# Mutating a minibinder against a Ralstonia solanacearum thioesterase

A methionine projects from a helix at one end of this binding site, beside a run of strand residues rich in valine that leads toward loops bearing arginines. The target is a thioesterase protein from Ralstonia solanacearum, and the binder is a 70-residue minibinder. Nothing here is measured: every structure and outcome is a computed prediction.

Target sequence: MSQPEHPAETVSLPAGKQPAVRVMPMPADANVHGDVFGGWIMAQVDIAGSIPAVVRANGRVATVAVNSFVFKQPVYVGDLVSFYASVAKTGRTSITVDVEVYAQRMGSNGRHETVKVTEATLTYVATDESRKPRMLPPL

Starting binder: GEYSLDLDLDDLDDVNFDDYADLSGDDFFQLVIDALQELAEEQDYDDAEQVQGMSRLFHRALRYMARHFR

Folding the sequences together gives this model.
């Protein structure tokens, strides 16, 4: 065999956790080379983060801040992309959510691999039916 | 780096994203989220106009990115 290929850095999916969203990007979500647009990923992160936020708020939420958003690895058409979201902290009306994003793909060496593609933290605010801020229910 | 959004609570819906069309999509999104962070530093989120304006700005930015940075 010639020189071995440099292996991609790989991880495992978070053990014991269910993803909030699991989806495969479509060709329309990517450029002609199959690279998925960052805007698509950002939109999915917001959707995924809103899920535990809605649960904690027991109702509507509004996205008010993206506290951090880090792209670590590209995402491609054909990836199975999993979004894990958990509540990091809360205020009177606000819910701050950490989101971690993983892609599963067939690596260049023919082995199945999982890579971490994004880390983000977002802040949501609970709102009422008139879309006014609302205090979070007690735990 | 030297771009910033000049955000006023009364003007959040008036931001013209075409003023930033020279930026990459990532730089554009970072500009928007930095501006939202500055507004959010108060951290009690009691003002309905502030919360709804920030949420609309975020979603307008996502829509702009989907249309202009593909």
């Amino acid at each position: 065999m010639s020189q071995p290929e440099h292996p991609a850095e790989t991880v495992s999916l978070p053990a014991g956790k269910q993803p909030a969203v699991r989806v495969m990007p479509m060709p329309a979500d990517a450029n002609v080379h199959g690279d998925v647009f960052g805007g698509w990923i950002m939109a999915q992160v917001d959707i995924a983060g809103s899920i535990p936020a809605v649960v904690r708020a027991n109702g509507r939420v509004a996205t008010v801040a993206v506290n951090s958003f880090v792209f670590k690895q590209p995402v491609y058409v054909g990836d199975l992309v999993s979004f894990y979201a958990s509540v990091a902290k809360t205020g009177r009306t606000s819910i701050t959510v950490d989101v971690e994003v993983y892609a599963q793909r067939m690596g260049s060496n023919g082995r199945h691999e999982t890579v971490k593609v994004t880390e983000a933290t977002l802040t949501y605010v609970a709102t009422d039916e008139s879309r006014k801020p609302r205090m979070l229910p007690p735990l | 780096g030297e771009y910033s959004l000049d955000l006023d609570l009364d003007d959040l819906d008036d931001v013209n994203f075409d003023d930033y069309a020279d930026l990459s999509g990532d730089d554009f999104f970072q500009l928007v989220i930095d501006a939202l962070q500055e507004l959010a530093e108060e951290q009690d989120y009691d003002d309905a106009e502030q919360v709804q304006g920030m949420s609309r700005l975020f979603h307008r930015a996502l829509r702009y990115m989907a249309r202009h940075f593909r």

The binder presents two helices and their connecting loop. On the first helix, Phe29 lies against target Met42. In the loop, Tyr45 rests on target Val64, Ser94, Thr123 and Val125. On the second helix, Phe58 meets target Asp46, Thr63 and Val66.

All mutations are in the binder. Each design is built from and compared with the reference, the best design so far, initially the starting binder. Mutations arrive in groups, so individual effects can only be inferred.

## Design 1: phenylalanine 29 to valine, isoleucine 33 to arginine, phenylalanine 58 to tryptophan, leucine 62 to phenylalanine

Predicted binding is greatly weakened relative to the reference, and no reliable complex emerges. Valine offers less surface than Phe29 to target Met42 and Phe69, while arginine brings charge to where Ile33 meets target Val66. The larger rings at 58 and 62 may also crowd the target's helix.

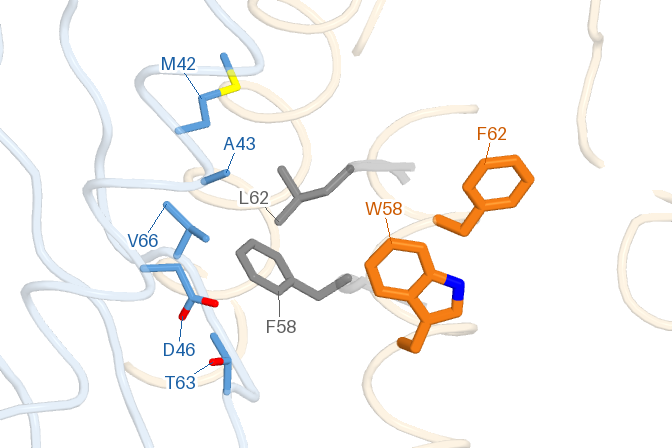
Phenylalanine 58 to tryptophan and leucine 62 to phenylalanine, overlaid on the reference pose near target Met42, Asp46 and Val66, with old side chains gray, new ones orange and target residues blue. Only one of the repeated predictions is pictured each time, with dashes for its possible hydrogen bonds; the description keeps to bonds found in a majority of the models.

## Design 2: alanine 40 to phenylalanine, tyrosine 45 to methionine, histidine 59 to lysine, arginine 70 to methionine

With these mutations, the binder is predicted to underperform the reference badly, and its position is uncertain. Methionine replaces the ring at 45 and cannot reproduce Arg70's side-chain hydrogen bonding to the backbone of target Ala28. His59's hydrogen bond to target Asp46 is also at stake.

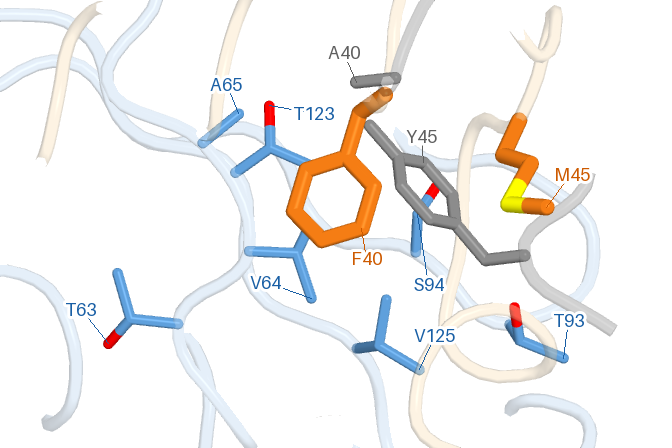
Tyrosine 45 to methionine and alanine 40 to phenylalanine, overlaid on the reference pose near target Val64, Ala65 and Thr123.

## Design 3: aspartate 26 to leucine, phenylalanine 29 to leucine, tyrosine 45 to glutamine, glutamine 52 to tyrosine

This binder is expected to bind much less tightly. Both leucines find nonpolar partners, including target Phe71, but Gln45 only grazes the patch that tyrosine covers. Tyr52 leans on target Arg131 without glutamine's hydrogen bond to its backbone. Those losses plausibly outweigh the packing that survives.

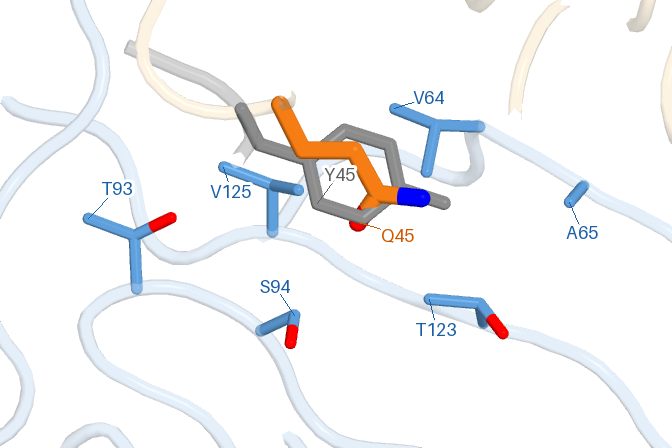
Tyrosine 45 to glutamine, beside target Val64, Ser94, Thr123 and Val125.

## Design 4: glutamine 37 to phenylalanine, aspartate 46 to leucine, methionine 65 to leucine, phenylalanine 69 to tyrosine

Set against the reference, this variant is a far weaker predicted binder, with no dependable pose. Phenylalanine cannot make Gln37's hydrogen bond to target Asn67, nor leucine the salt bridge between binder Asp46 and target Arg92. Met65's contact with target Met42 may suffer too.

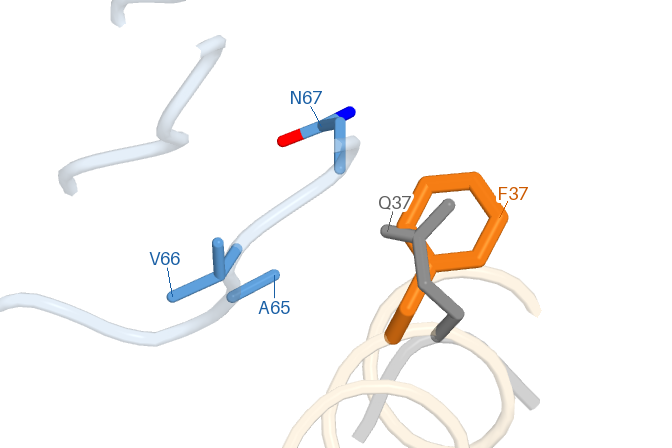
Glutamine 37 to phenylalanine, beside target Ala65, Val66 and Asn67.

## Design 5: glutamine 37 to leucine, tyrosine 45 to proline, valine 51 to alanine, phenylalanine 69 to tyrosine

Predicted binding is about unchanged, so the reference stays. Leu37 trades the hydrogen bond to target Asn67 for packing against target Val66 and Ser68. Pro45 only brushes its surroundings, Ala51 still reaches target Val64 and Val125, and the salt bridge to target Arg92 disappears. The contacts do not fully explain the tie, but tyrosine at 45 is evidently replaceable in this combination.

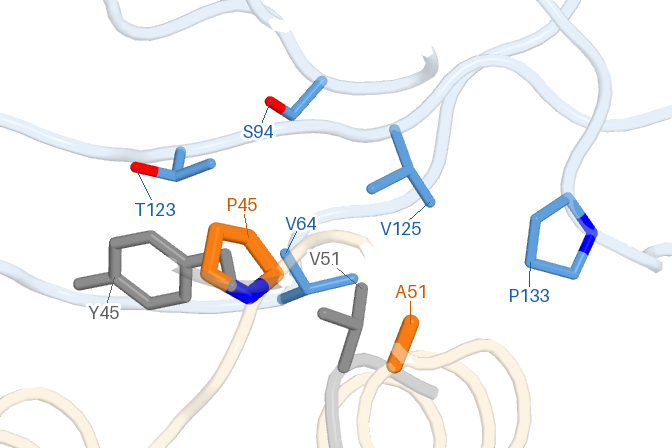
Tyrosine 45 to proline and valine 51 to alanine near target Val64, Val125 and Pro133, with the old binder overlaid on the new pose.

## Design 6: aspartate 19 to glutamine, glutamine 37 to glutamate, glutamate 38 to arginine, valine 51 to alanine

With these mutations, the binder outperforms the reference in the prediction and becomes the new reference, carrying all four forward. Glu37 lies against target Ser68 and hydrogen-bonds to the backbone of target Phe69. Positions 19 and 38 make no lasting target contact.

Ala51 has less contact than valine, yet Tyr45 shifts from target Val125 toward Ala65 and gains a hydrogen bond to target Asn67. Binder Ala40 also reaches that asparagine. A closer fit along this strand may explain the gain, despite Arg70 losing its bond to target Ala28.

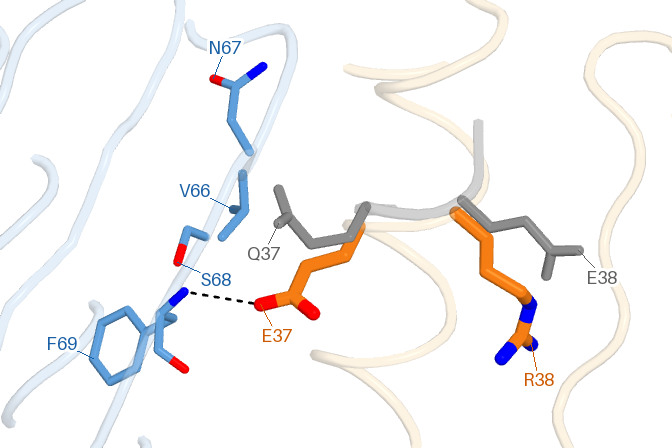
Glutamine 37 to glutamate and glutamate 38 to arginine near target Asn67, Ser68 and Phe69, with the old binder overlaid on the new pose.

## Design 7: alanine 40 to phenylalanine, tyrosine 45 to isoleucine, glutamine 52 to tryptophan, serine 55 to threonine

The binder appears, computationally, to bind far less tightly, and cannot be placed reliably. Isoleucine lacks Tyr45's hydroxyl for target Asn67, and a ring may not fit where Ala40 touches the same residue. Tryptophan also puts Gln52's bond to target Arg131 at risk.

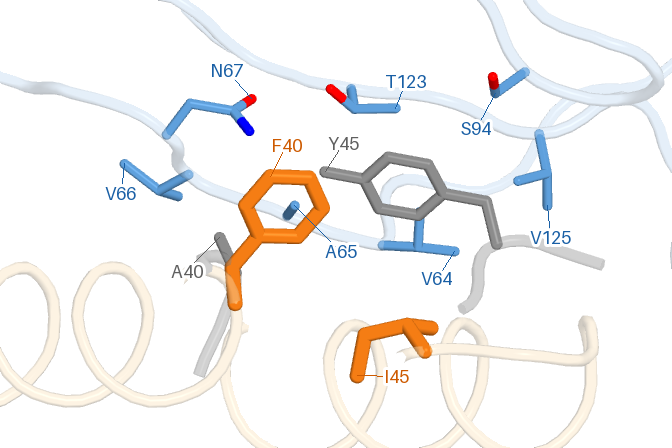
Tyrosine 45 to isoleucine and alanine 40 to phenylalanine, overlaid on the reference pose near target Val64, Asn67 and Thr123.

## Design 8: phenylalanine 29 to methionine, glutamine 43 to phenylalanine, leucine 62 to phenylalanine, methionine 65 to leucine

This variant is a much weaker predicted binder than the reference. Met29 keeps target Gly38 and Met42 but loses Gly39, Phe69 and Phe71. Phe43 rests on target Val64 without glutamine's hydrogen bond to its backbone. Phe62 loses target Ala43, and Leu65 no longer reaches target Gly39. Shape seems to matter here as well as hydrophobicity.

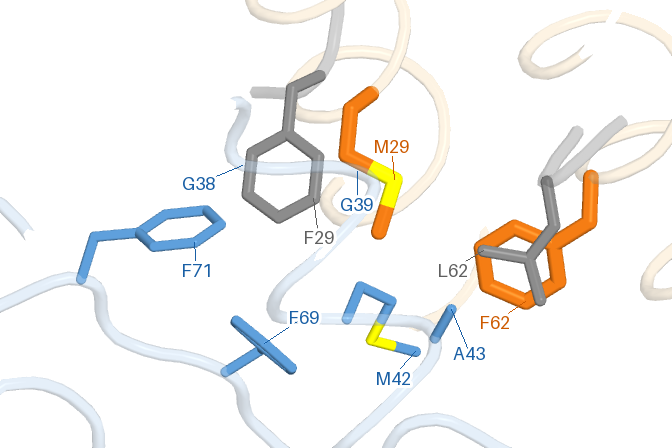
Phenylalanine 29 to methionine and leucine 62 to phenylalanine, beside target Gly38, Met42, Ala43 and Phe69.

## Design 9: tyrosine 45 to glutamine, aspartate 47 to leucine, methionine 54 to tryptophan, serine 55 to methionine

Predicted binding falls sharply, leaving no trustworthy pose. Tyr45 and Met54 both cover target Val64 in the reference. Replacing one with a polar chain and the other with a bulky ring could spoil that fit, as could enlarging Ser55 beside target Thr63.

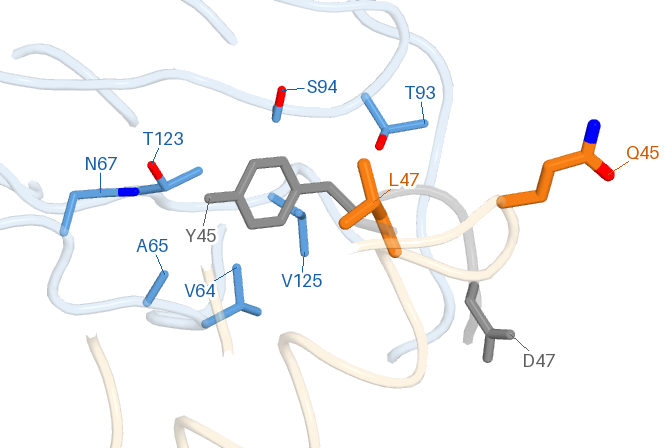
Tyrosine 45 to glutamine and aspartate 47 to leucine, overlaid on the reference pose near target Val64, Asn67 and Thr93.

## Design 10: leucine 36 to glycine, phenylalanine 58 to isoleucine, leucine 62 to methionine, arginine 70 to glycine

With these in place, the binder is modelled as falling far short of the reference. Gly36 largely gives up target Val66. Ile58 sits on target Thr63, Val64 and Ala65, losing phenylalanine's reach to Met42 and Asp46, while Met62 loses target Ala43. Spanning the target's helix and strand may be Phe58's advantage.

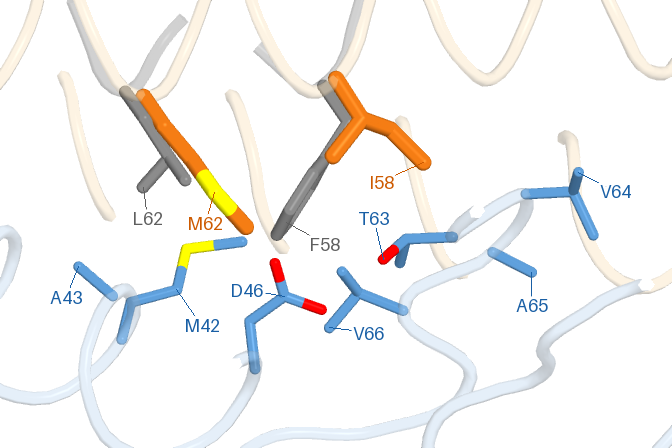
Phenylalanine 58 to isoleucine and leucine 62 to methionine, beside target Met42, Asp46, Thr63 and Val66.

## Design 11: phenylalanine 29 to tyrosine, alanine 48 to glycine, methionine 54 to aspartate, phenylalanine 69 to arginine

This binder is expected to bind far less tightly, and its placement is unresolved. Charges replace the nonpolar groups facing target Val64 and Phe37, which could be costly to bury. Tyr29's added hydroxyl may lack room near target Gly38 and Gly39, and glycine removes the methyl that meets target Pro133.

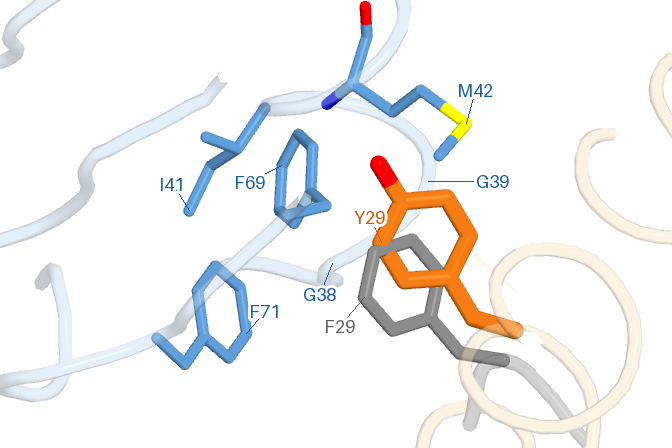
Phenylalanine 29 to tyrosine, overlaid on the reference pose near target Gly38, Gly39, Met42 and Phe69.

## Design 12: tyrosine 45 to asparagine, aspartate 46 to isoleucine, glutamine 52 to glutamate, methionine 65 to asparagine

Against the reference, this is a far weaker predicted binder, with no credible pose. Asn45 is much shorter than tyrosine, and isoleucine cannot offer polar atoms to target Arg92 and Thr93 as binder Asp46 does. Glutamate, unlike Gln52, normally cannot donate a side-chain hydrogen bond, which may matter at the backbone of target Arg131.

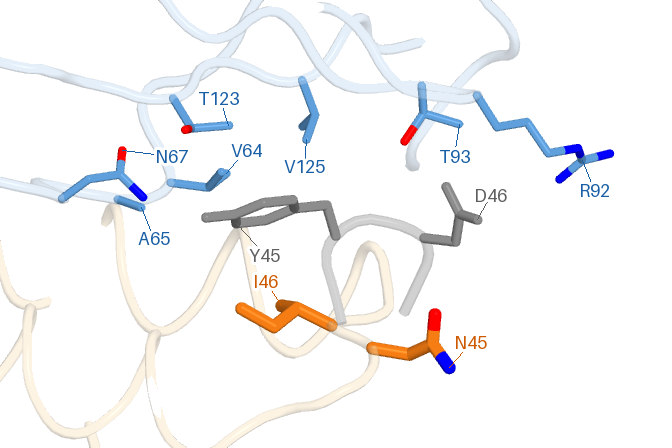
Tyrosine 45 to asparagine and aspartate 46 to isoleucine, overlaid on the reference pose near target Asn67, Arg92 and Thr93.

## Design 13: glutamate 37 to phenylalanine, alanine 40 to tyrosine, tyrosine 45 to leucine, phenylalanine 58 to leucine

Computed binding is greatly weakened, and no pose can be trusted. New rings at 37 and 40 may crowd the strand around target Asn67 and Ser68. Meanwhile, leucines replace the two rings that cover broad patches around target Val64 and Val66.

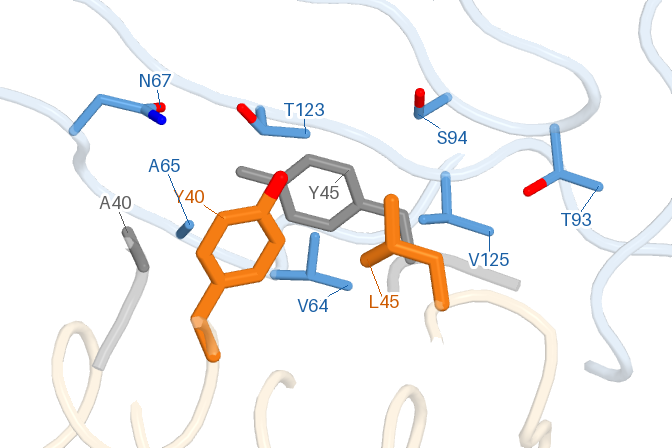
Tyrosine 45 to leucine and alanine 40 to tyrosine, beside target Val64, Ala65 and Asn67.

## Design 14: phenylalanine 29 to proline, glutamate 37 to aspartate, serine 55 to alanine, leucine 62 to valine

With these mutations, the binder is predicted to trail the reference by a wide margin, without settling into a pose. Pro29 and Val62 both shrink side chains that cover target Met42, and proline may disturb the first helix. Asp37 may be too short to reach the backbone of target Phe69.

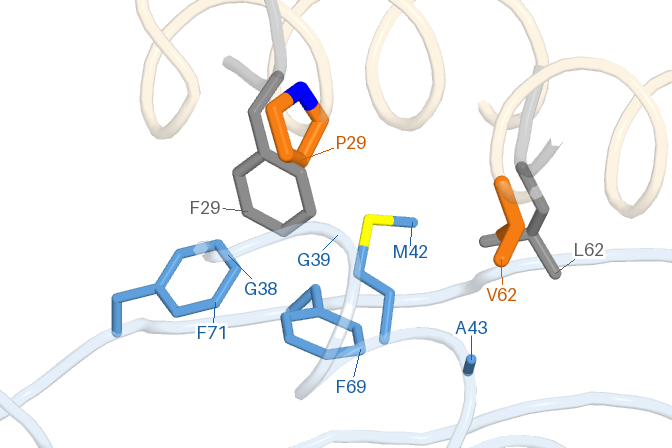
Phenylalanine 29 to proline and leucine 62 to valine, beside target Gly39, Met42 and Ala43.

## Design 15: phenylalanine 29 to leucine, glutamate 37 to aspartate, tyrosine 45 to methionine, leucine 62 to valine

The binder is expected to bind much less tightly, again with an uncertain pose. Asp37 and Val62 recur, so proline is not needed for such a drop. Less bulk around target Met42 and loss of Tyr45's bond to target Asn67 are plausible causes.

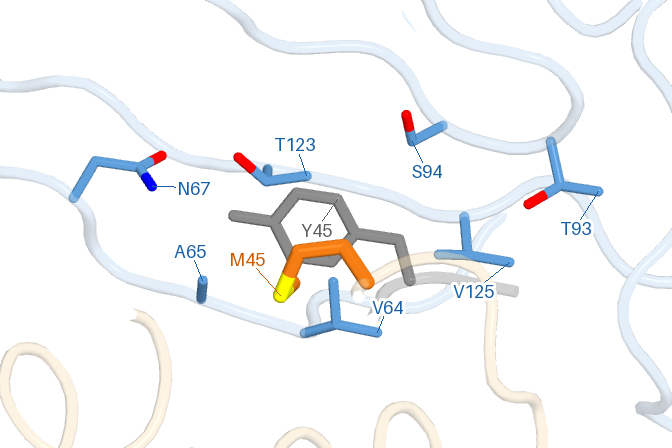
Tyrosine 45 to methionine, beside target Val64, Asn67 and Thr123.

## Design 16: glutamate 37 to glutamine, glutamine 43 to proline, alanine 51 to valine, phenylalanine 69 to tyrosine

This variant is a much weaker predicted binder than the reference. Gln37 returns to target Asn67, and Pro43 loses the bond to the backbone of target Val64. Val51 packs more fully than alanine, but Tyr45 moves back to target Val125 and loses Ala65 and Asn67. That reverses the shift in design 6, suggesting that extra contact at 51 need not help the whole interface.

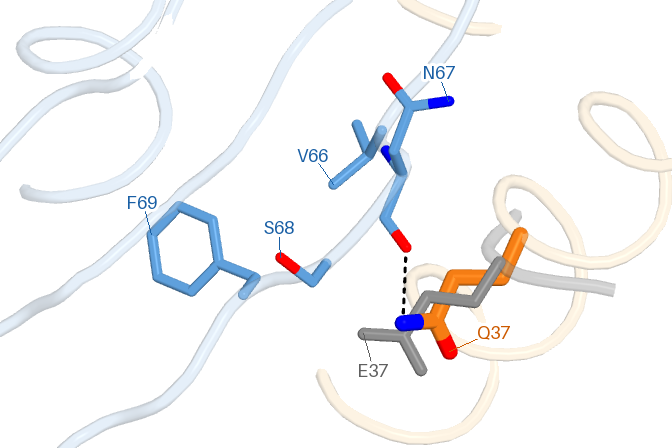
Glutamate 37 to glutamine, beside target Asn67, Ser68 and Phe69.

## Design 17: leucine 7 to proline, isoleucine 33 to leucine, glutamate 37 to leucine, phenylalanine 69 to tyrosine

Predicted binding improves, and all four mutations pass into the new reference. Leu37 gives up glutamate's hydrogen bond but lies along target Val66, Asn67 and Ser68, suggesting that nonpolar coverage suits this strand. Leu33 keeps target Phe69 while losing Met42, binder Tyr69 only skims target Phe37, and Pro7 has no steady target contact. Leu37 is the likeliest contributor, although it is not tested alone and also appears in the tied design 5.

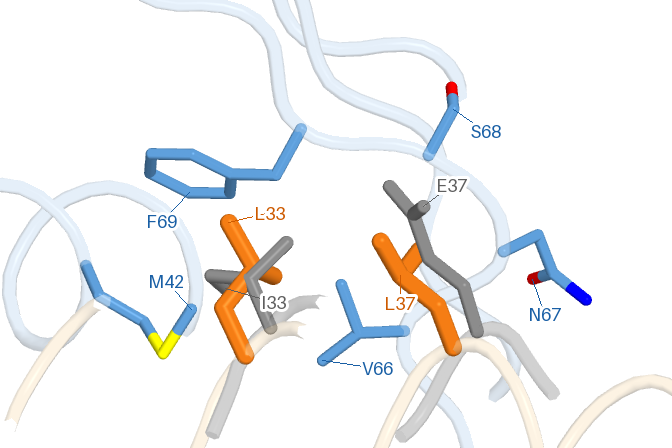
Glutamate 37 to leucine and isoleucine 33 to leucine, beside target Met42, Val66, Ser68 and Phe69.

## Design 18: leucine 36 to glutamate, glutamine 43 to lysine, alanine 51 to asparagine, serine 55 to threonine

With these in place, the binder substantially underperforms the reference in the prediction. Glu36 still meets target Val66 and Asn51 presses on target Val64, placing polar groups against nonpolar side chains. Lys43 loses glutamine's hydrogen bond to that valine's backbone. Thr55's new bond to the backbone of target Thr63 apparently does not compensate.

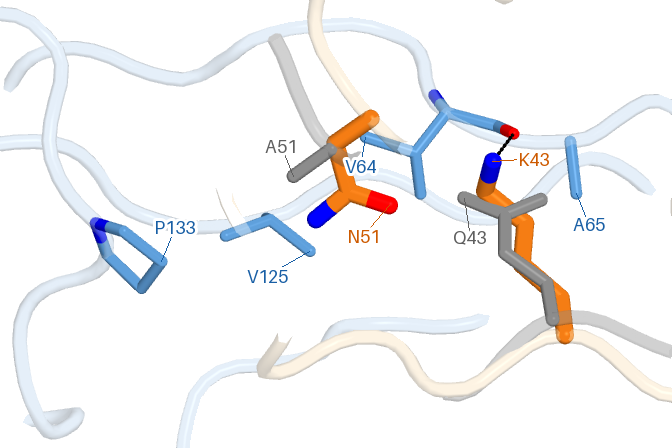
Glutamine 43 to lysine and alanine 51 to asparagine, beside target Val64, Val125 and Pro133.

## Design 19: phenylalanine 29 to leucine, leucine 33 to isoleucine, aspartate 47 to phenylalanine, leucine 62 to lysine

The binder is predicted to bind far less tightly, with no convincing complex. Lysine brings charge to where Leu62 covers target Met42 and Ala43, and leucine offers less surface than Phe29. Together they may undermine the packing on the target's helix.

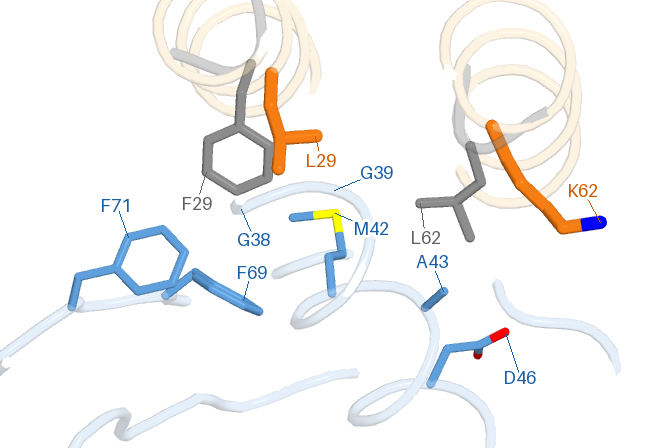
Phenylalanine 29 to leucine and leucine 62 to lysine, overlaid on the reference pose near target Gly39, Met42 and Ala43.

## The final binder and what this target wants

Design 17 is the best overall, with a confidently modelled interface and far better predicted binding than the start. It carries Pro7, Gln19, Leu33, Leu37, Arg38, Ala51 and Tyr69.

Final binder: GEYSLDPDLDDLDDVNFDQYADLSGDDFFQLVLDALLRLAEEQDYDDAEQAQGMSRLFHRALRYMARHYR

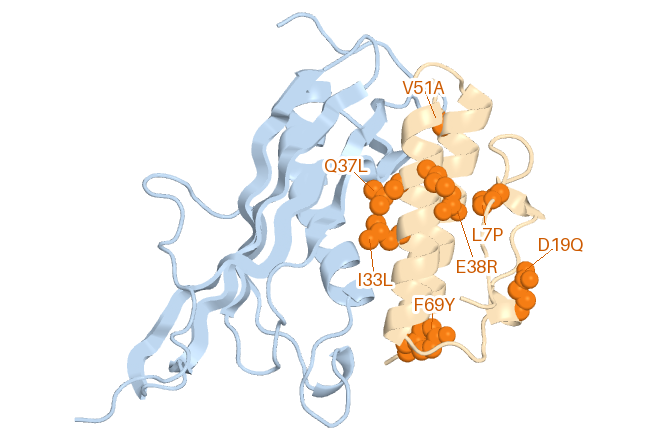
The final complex, with the target pale blue, the binder pale orange and side chains that differ from the start as orange spheres.

The predictions favor well-fitted nonpolar side chains around target Met42: Phe29, Phe58 and Leu62, with Leu33 and Met65 nearby. Along the target's strand they favor Leu36 and Leu37 on Val66, Met54 on Val64, and small residues at binder positions 40 and 51. Glutamate at 37 also features in an improved design.

In the binder's loop, they favor Gln43 bonded to the backbone of target Val64, Tyr45 combining packing with a bond to target Asn67, and Asp46 paired with target Arg92. Beyond it, Gln52 bonds to the backbone of target Arg131. Every replacement of Tyr45 belongs to a much poorer design, except proline in one tie.

They disfavor charges against the nonpolar patches, rings at 37, 40 or 62, and replacing the phenylalanines at 29 and 58. Because the mutations come in groups, these are predicted preferences across combinations, and no single position's effect is established.